# Tuning a minibinder against a SUKH-3 domain protein

The target is a SUKH-3 domain-containing protein from Actinokineospora spheciospongiae.

Target sequence: MEEDPHKLSVEAEALLREFGWFSGRVVPTDGWEQLLASNGFVMHNAARQFLAEFGGIEIPYPLPTANRGKMALSLNPTSACHDDSVYEFLSDEAGVPVYPIGDVDCRTDYLGIAEDGSVYAGLDAFTRLGDSPRQALEVLLLAIAEMYSRVRG

Starting binder: MTLKELFEELYQEFIDELFEVFESGIEDAEEFFEVFEERLEEAIERIEEFMEENGIDEDDEEYLSEEEIEMRFGRSLRKFLILKNINKLN

The predicted pose of the binder on its target:
């Protein structure tokens, strides 16, 4: 059993809890696995563990305009069914297979996880977000929390 | 000058300024937000002015809404906030 050595900051965890995460969260992953397998993706253990804990969480875009209902972060891997070539790019750049775990800013960038737990983002540019799921979530969630703090005051 | 060219100029100026903040090594989000808010306000004003002067309204294919401008600028802000957080944490 792999254990992620990183912990979310208080700010990142609070944001995640606001949108449905809790300690011990487990959701079914079989539906995602079956769908994505029909598109050529093979769910490895790190992806399964990630999606079981965090899958389905969506955080709305915090900007004050009429963009309400748009997602700043969506930890739903099914958007990959529309753009599997991005995951070929991510896998080539990472040098290892990368499995879909979601997207940011309404599919502006796609998120993928490797077997070792490292997390990558990209569409036009390749970015390694972290060595582990929680490290990567930290950089993403903190950026969103900073935006929420600015908007909410 | 076309609306597309105006937008790209304003957007590039915004990106260049965000990059300068990032390259300076600032880890505080405040400076990134100050650039975002100032440049966004200017861009909205100038684009709305351009569209009014050229008869571009909501039915025009070229129309560029305030929400669309904000989303485009906000995406770049998010990228730089993420990059600074990566540098800070890694």
């Amino acid at each position: 059993m792999e254990e992620d050595p990183h912990k979310l900051s208080v700010e990142a965890e609070a944001l995640l809890r606001e949108f449905g995460w809790f300690s011990g969260r487990v959701v079914p992953t079989d539906g995602w696995e079956q769908l994505l397998a029909s598109n050529g993706f093979v769910m490895h253990n790190a992806a399964r563990q990630f999606l079981a804990e965090f899958g389905g969480i969506e955080i709305p875009y915090p900007l004050p305009t009429a963009n309400r209902g748009k997602m700043a972060l969506s930890l739903n891997p099914t958007s990959a069914c529309h753009d599997d070539s991005v995951y070929e790019f991510l896998s080539d750049e990472a040098g290892v297979p990368v499995y879909p775990i979601g997207d940011v800013d309404c599919r502006t960038d796609y998120l993928g996880i490797a077997e070792d737990g490292s997390v990558y983002a990209g569409l036009d540019a390749f970015t390694r977000l972290g060595d582990s799921p929680r490290q990567a979530l930290e950089v993403l969630l903190l950026a969103i929390a900073e935006m929420y703090s600015r908007v909410r005051g | 000058m076309t609306l597309k060219e105006l937008f790209e100029e304003l957007y590039q100026e915004f990106i260049d300024e965000l990059f300068e903040v990032f390259e300076s090594g600032i880890e505080d989000a405040e400076e990134f937000f100050e650039v975002f808010e100032e440049r966004l306000e200017e861009a909205i004003e100038r684009i709305e002015e351009f569209m009014e002067e050229n008869g571009i309204d909501e039915d025009d294919e070229e129309y560029l809404s305030e929400e669309e401008i904000e989303m485009r600028f906000g995406r770049s802000l998010r990228k730089f906030l993420i990059l600074k957080n990566i540098n800070k944490l890694n």

All structures and binding effects described here are predictions from computer-built interfaces, not measurements.

## Along the target's helical face

The first variant combines Glu30Ser, Glu37Ile and Asn85Thr. Both binder glutamates form salt bridges with the target's Arg150, while Asn85 rests on its Val139 and hydrogen-bonds to that residue's backbone. The modelled interface improves, and this variant becomes the parent, the design on which further mutations are made. Ser30 hydrogen-bonds to Arg150, Ile37 grazes the target's Pro64, and Thr85 stays on Val139. The binder's Phe33 and Phe36 gain contact with Pro64, so nonpolar packing may outweigh the lost salt bridges, though no single mutation can be credited.

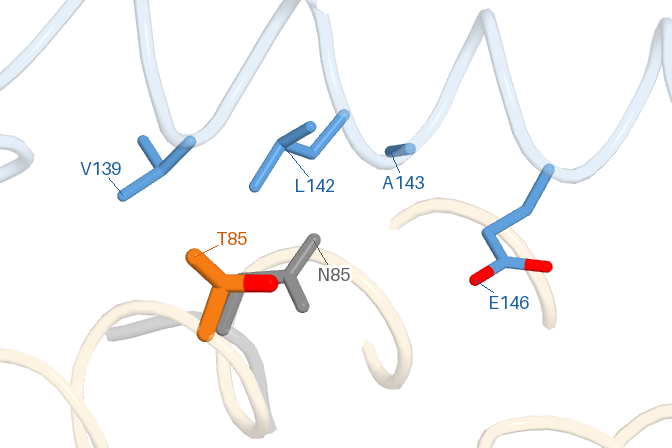
Asn85Thr beside the target's Val139, Leu142, Ala143 and Glu146, with the old side chain gray, the new one orange and target residues blue. Each close-up shows one of several predicted models, with close polar atoms joined by dashes; only those that persist from model to model count as bonds in the text.

Leu81Gln replaces a leucine on binder helix 3 that sits against the target's Ala143. The variant ranks far worse and is dropped. Gln81 only brushes Ala143, Glu146 and Met147, and the binder's Ala29 and Phe33 lose contact with Glu146. A polar amide probably suits this largely nonpolar patch poorly.

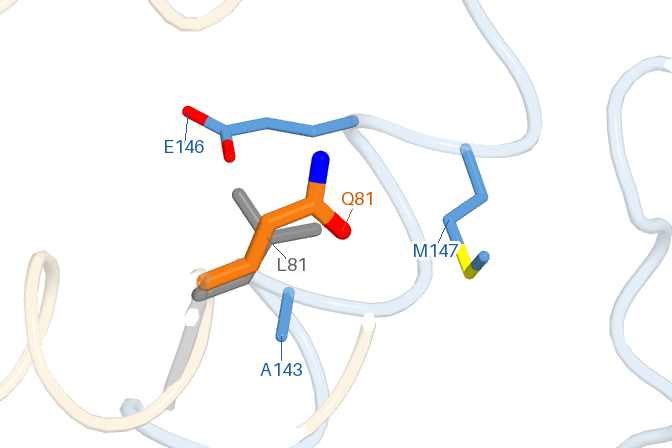
Leu81Gln with the target's Ala143, Glu146 and Met147.

Next come Ser30Gln, Ile37Val and Arg78Gln. Ser30 bonds to the target's Arg150 and Ile37 grazes Pro64. Arg78, on helix 3, hydrogen-bonds to Tyr61, lies against Val104 and forms salt bridges with Asp105 and Asp109. By the model, this variant is far less likely to bind, so the parent stays. No reliable binding arrangement emerges, leaving the cause unresolved.

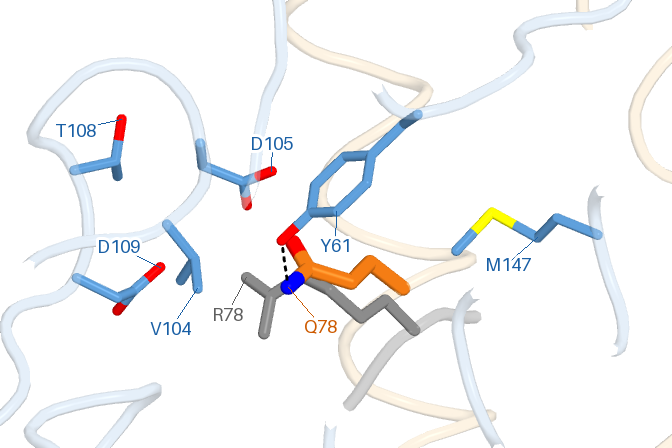
Arg78Gln among the target's Tyr61, Val104, Asp105, Asp109 and Met147.

Ile86Gln, near the end of helix 3, changes a residue nestled against the target's Leu129 and Val139. The ranking is essentially unchanged, and Ile86 is retained. Gln86 still touches Val139 and hydrogen-bonds to the backbone of the target's Arg128 and Leu129. Here an amide finds partners, which plausibly compensates for the lost packing.

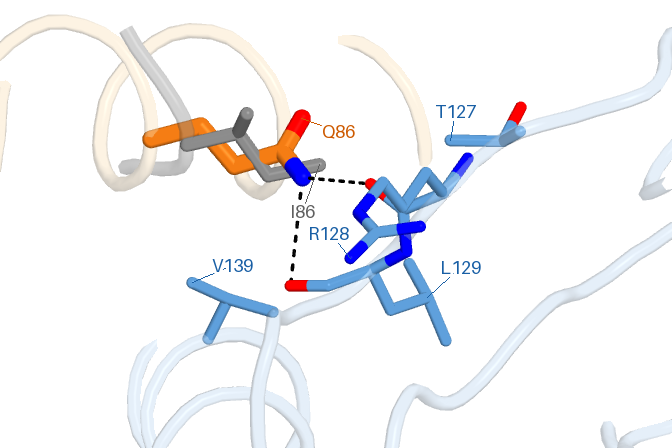
Ile86Gln next to the target's Arg128, Leu129 and Val139.

## Where binder helices 2 and 3 meet the target

Glu20Asp, Phe33Leu and Arg78Met are tried together. Glu20, on helix 1, has no lasting target contact. Phe33, on helix 2, spans the target's Pro64, Glu146, Met147 and Arg150, and Arg78 pairs with its Asp105 and Asp109. The modelled interface deteriorates sharply, and the variant is set aside. Asp20 makes no lasting contact either, Leu33 keeps only Pro64 and Arg150, and Met78 turns to the target's Tyr61, Ala143, Ile144 and Met147. Either the lost aromatic ring or the lost charge could matter; this variant cannot separate them.

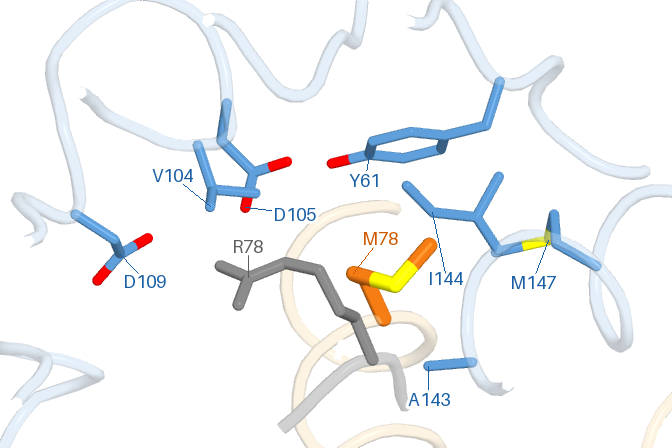
Arg78Met with the target's Tyr61, Asp105, Asp109, Ala143, Ile144 and Met147.

Another variant joins Phe33Leu with Arg75Ser and Lys79Gln. On helix 3, Arg75 touches the target's Met71 and hydrogen-bonds to its Thr108, while Lys79 forms a salt bridge with its Asp109. The result ranks far below the parent and is discarded. The model cannot place this binder with confidence. Phe33Leu is shared with the previous variant, which makes it a suspect.

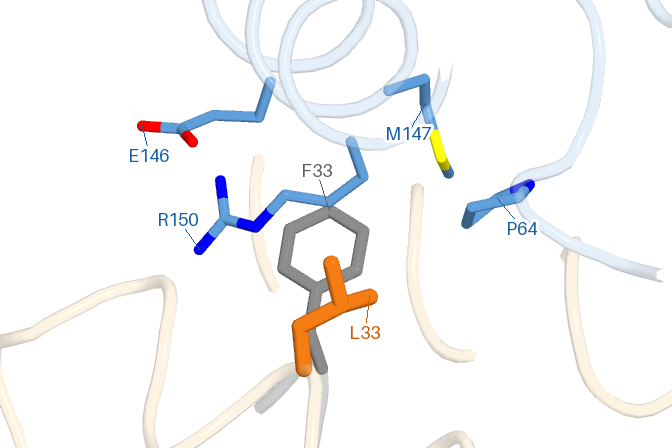
Phe33Leu, laid onto the parent's pose, with the target's Pro64, Glu146, Met147 and Arg150.

Phe33Asp, Glu66Tyr and Gly74Tyr alter the same phenylalanine, a glutamate hydrogen-bonded to the target's Asn67, and a glycine lightly touching the target's Leu63, Met71 and Met147. Binding becomes far less likely, by the model, and none is kept. With no trustworthy arrangement to inspect, explanations are tentative: aspartate puts a negative charge near the target's Glu146, and tyrosine may not fit in glycine's space.

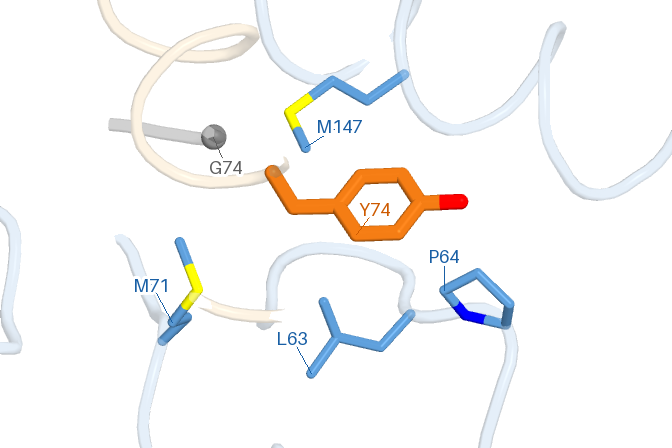
Gly74Tyr near the target's Leu63, Pro64, Met71 and Met147.

## The target loop around Pro64 and Asn67

Phe36His swaps the helix 2 ring that lies on the target's Pro64 and Thr65. This single mutation ranks far worse, and Phe36 stays. His36 holds no persistent contact, and the binder's Glu66 and Glu70 lose their hydrogen bonds to the target's Asn67. Aromatic rings stack well on proline, and the smaller, more polar histidine apparently holds this loop less well.

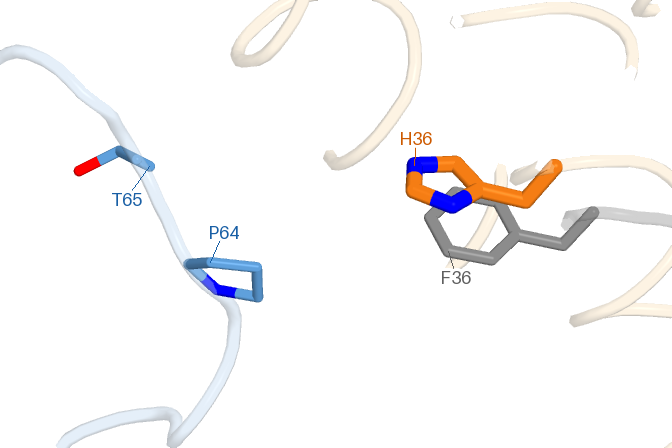
Phe36His beside the target's Pro64 and Thr65.

Glu66Asp shortens the binder side chain that hydrogen-bonds to the target's Asn67. The modelled interface is about as good as before, and the parent is unchanged. Asp66 only skims Asn67, suggesting that this bond contributes little.

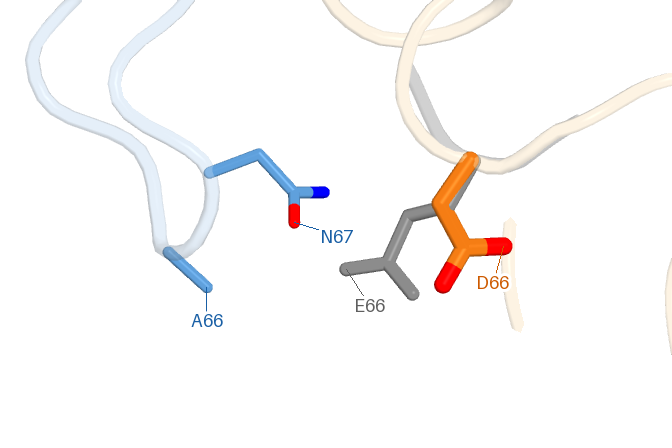
Glu66Asp with the target's Ala66 and Asn67.

One helical turn along, Glu70Val replaces a glutamate that lies against and hydrogen-bonds to the target's Thr65 and Asn67. The variant ranks level with the parent and is not adopted. Val70 makes only glancing contact with the target's Leu63 and Thr65. These hydrogen bonds also seem dispensable, perhaps because water can satisfy the same groups.

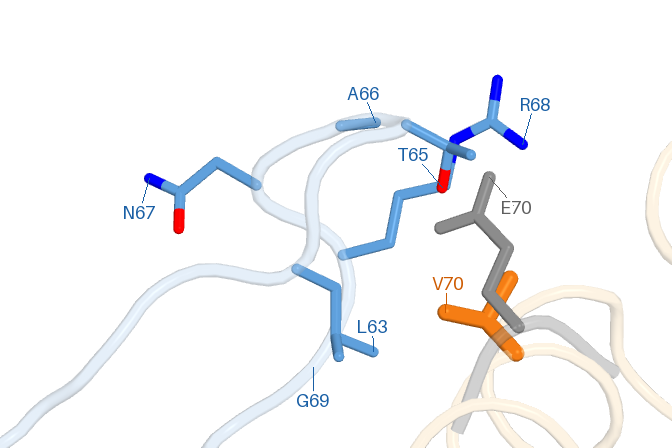
Glu70Val along the target loop from Leu63 to Gly69.

Phe33His, Phe36Thr and Ile37Val all fall on helix 2, where each original residue touches the target's Pro64 and Phe33 also reaches Glu146, Met147 and Arg150. The model finds this variant much less likely to bind, and it is dropped. It has no dependable docked position. Losing both phenylalanines is a likely cause, given what Phe36His does alone.

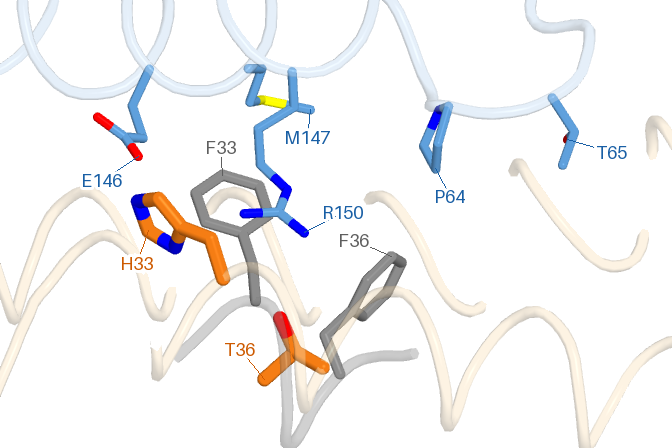
Phe33His and Phe36Thr with the target's Pro64, Thr65, Glu146, Met147 and Arg150.

## Helix 3 between the target's strands and helical face

Glu66Met, Arg75Gln and Lys79Glu change binder residues that bond to the target's Asn67, Thr108 and Asp109, respectively. The ranking hardly moves, so the parent stands. Met66 brushes Asn67, Gln75 preserves the hydrogen bond to Thr108, and Glu79 sits near the like-charged Asp109. Tolerance of a charge reversal suggests that the Lys79 salt bridge is not essential, although the mutations could offset one another.

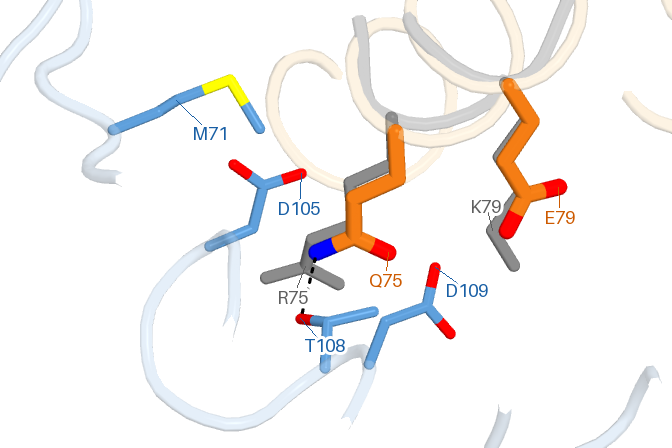
Arg75Gln and Lys79Glu near the target's Met71, Asp105, Thr108 and Asp109.

Leu40Phe, Leu81Phe and Ile82Leu reshape nonpolar residues resting on the target's Thr65, Ala143 and Val139, respectively. The modelled interface deteriorates, and these mutations are left behind. Phe40 remains on Thr65, Phe81 shifts to the target's Glu146 and Met147, and Leu82 adds Leu140. The binder's Phe33 loses Glu146, and its hydrogen bonds to Asn67 disappear. Extra bulk may disturb the fit, but no one mutation can be blamed.

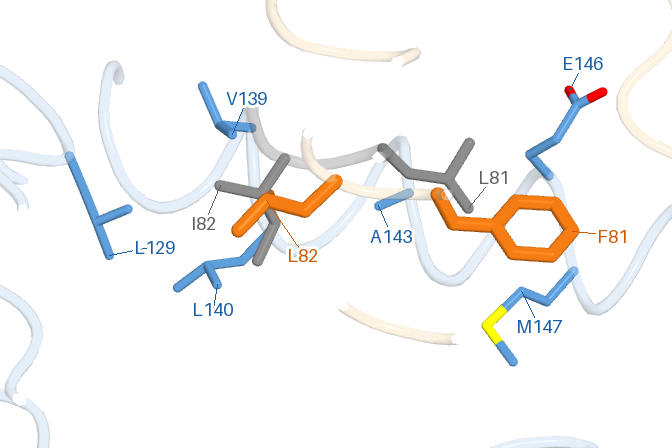
Ile82Leu and Leu81Phe against the target's Val139, Leu140, Ala143, Glu146 and Met147.

Arg78Met is now tried alone, replacing the arginine that contacts the target's Tyr61, Val104, Asp105 and Asp109. It ranks better and becomes the new parent. Met78 settles against the target's Tyr61, Ala143, Ile144 and Met147, and the binder's Ile82 gains contact with Leu140. A flexible, nonpolar side chain in this hydrophobic pocket seems worth more than the salt bridges. The earlier decline with Arg78Met therefore points to its companions, more plausibly Phe33Leu than Glu20Asp.

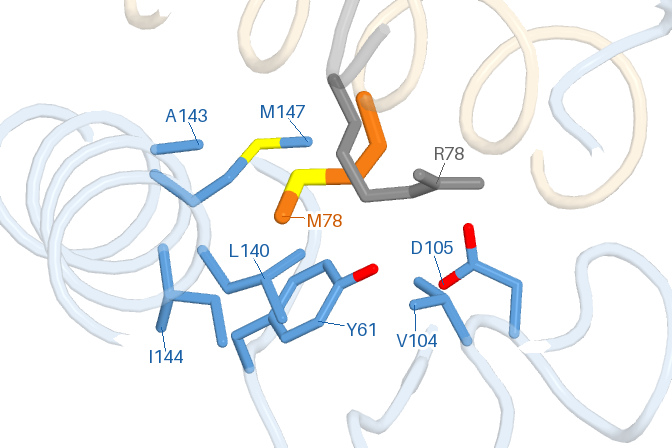
Arg78Met with the target's Tyr61, Val104, Asp105, Ala143, Ile144 and Met147.

## Across the interface and out to helix 1

On this parent, Phe33Leu is combined with Glu70Asp and Arg75Gln. Phe33 spans the target's Pro64, Glu146, Met147 and Arg150; Glu70 bonds to its Thr65 and Asn67; and Arg75 lies on its Met71, Asp105 and Thr108. The variant ranks much worse and is not kept. Leu33 retains only Glu146 and Met147, Asp70 bonds to Thr65 and the adjacent backbone, and Gln75 loses Thr108. The binder's Phe36 also comes off the loop. Since positions 70 and 75 tolerated change earlier, Phe33Leu is again the likeliest cause.

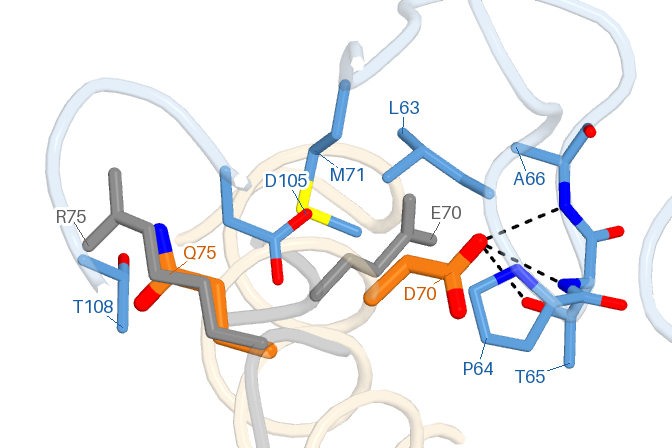
Glu70Asp and Arg75Gln with the target's Leu63, Pro64, Thr65, Met71, Asp105 and Thr108.

Ser24Asp changes a helix 1 residue with no lasting target contact. By the model, the variant is less likely to bind, and Ser24 is retained. Asp24 has no lasting contact either. The binder's Glu66 loses its bond to the target's Asn67, but the contacts do not really explain the decline.

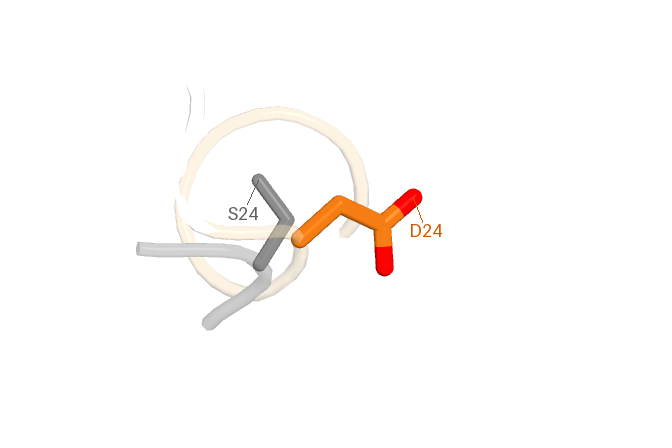
Ser24Asp, with no target residue close enough to be drawn.

## What this target asks of a binder

The best design carries Glu30Ser, Glu37Ile, Arg78Met and Asn85Thr. It ranks far better than the start, and its interface is predicted with confidence.

Final binder: MTLKELFEELYQEFIDELFEVFESGIEDASEFFEVFIERLEEAIERIEEFMEENGIDEDDEEYLSEEEIEMRFGRSLMKFLILKTINKLN

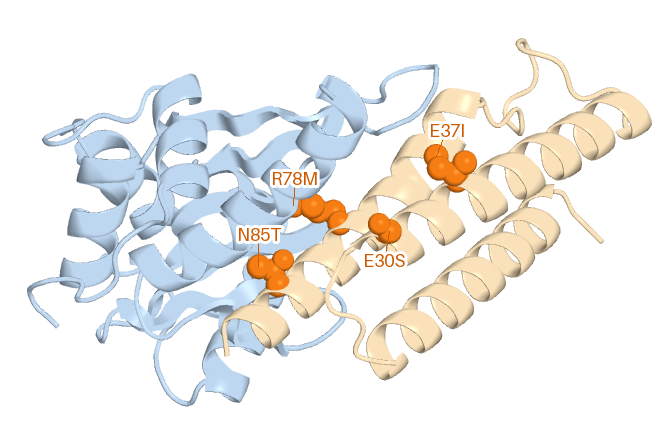
The final complex, with the target pale blue, the binder pale orange and side chains that differ from the start as orange spheres.

The predictions favor a largely nonpolar interface. On binder helix 2, keep Phe36 against the target's Pro64 and Thr65, and Phe33 bridging that loop to Met147 and Arg150. Every variant lacking Phe33 ranks far worse, though it is never changed alone. On helix 3, methionine is preferred to arginine at position 78, facing the target's Tyr61, Ala143, Ile144 and Met147. Leucine suits position 81, while the binder's Ile82, Thr85, Ile86 and Leu89 cover the patch around the target's Val139 and Leu140.

Binder positions 66, 70, 75 and 79 appear more forgiving, and position 86 accepts glutamine, which reaches the target's backbone. The predictions argue against glutamine at 81, histidine at 36, aspartate at 24 and, less certainly, added bulk at 40, 74 and 81. They favor well-fitted nonpolar side chains even at the cost of a salt bridge.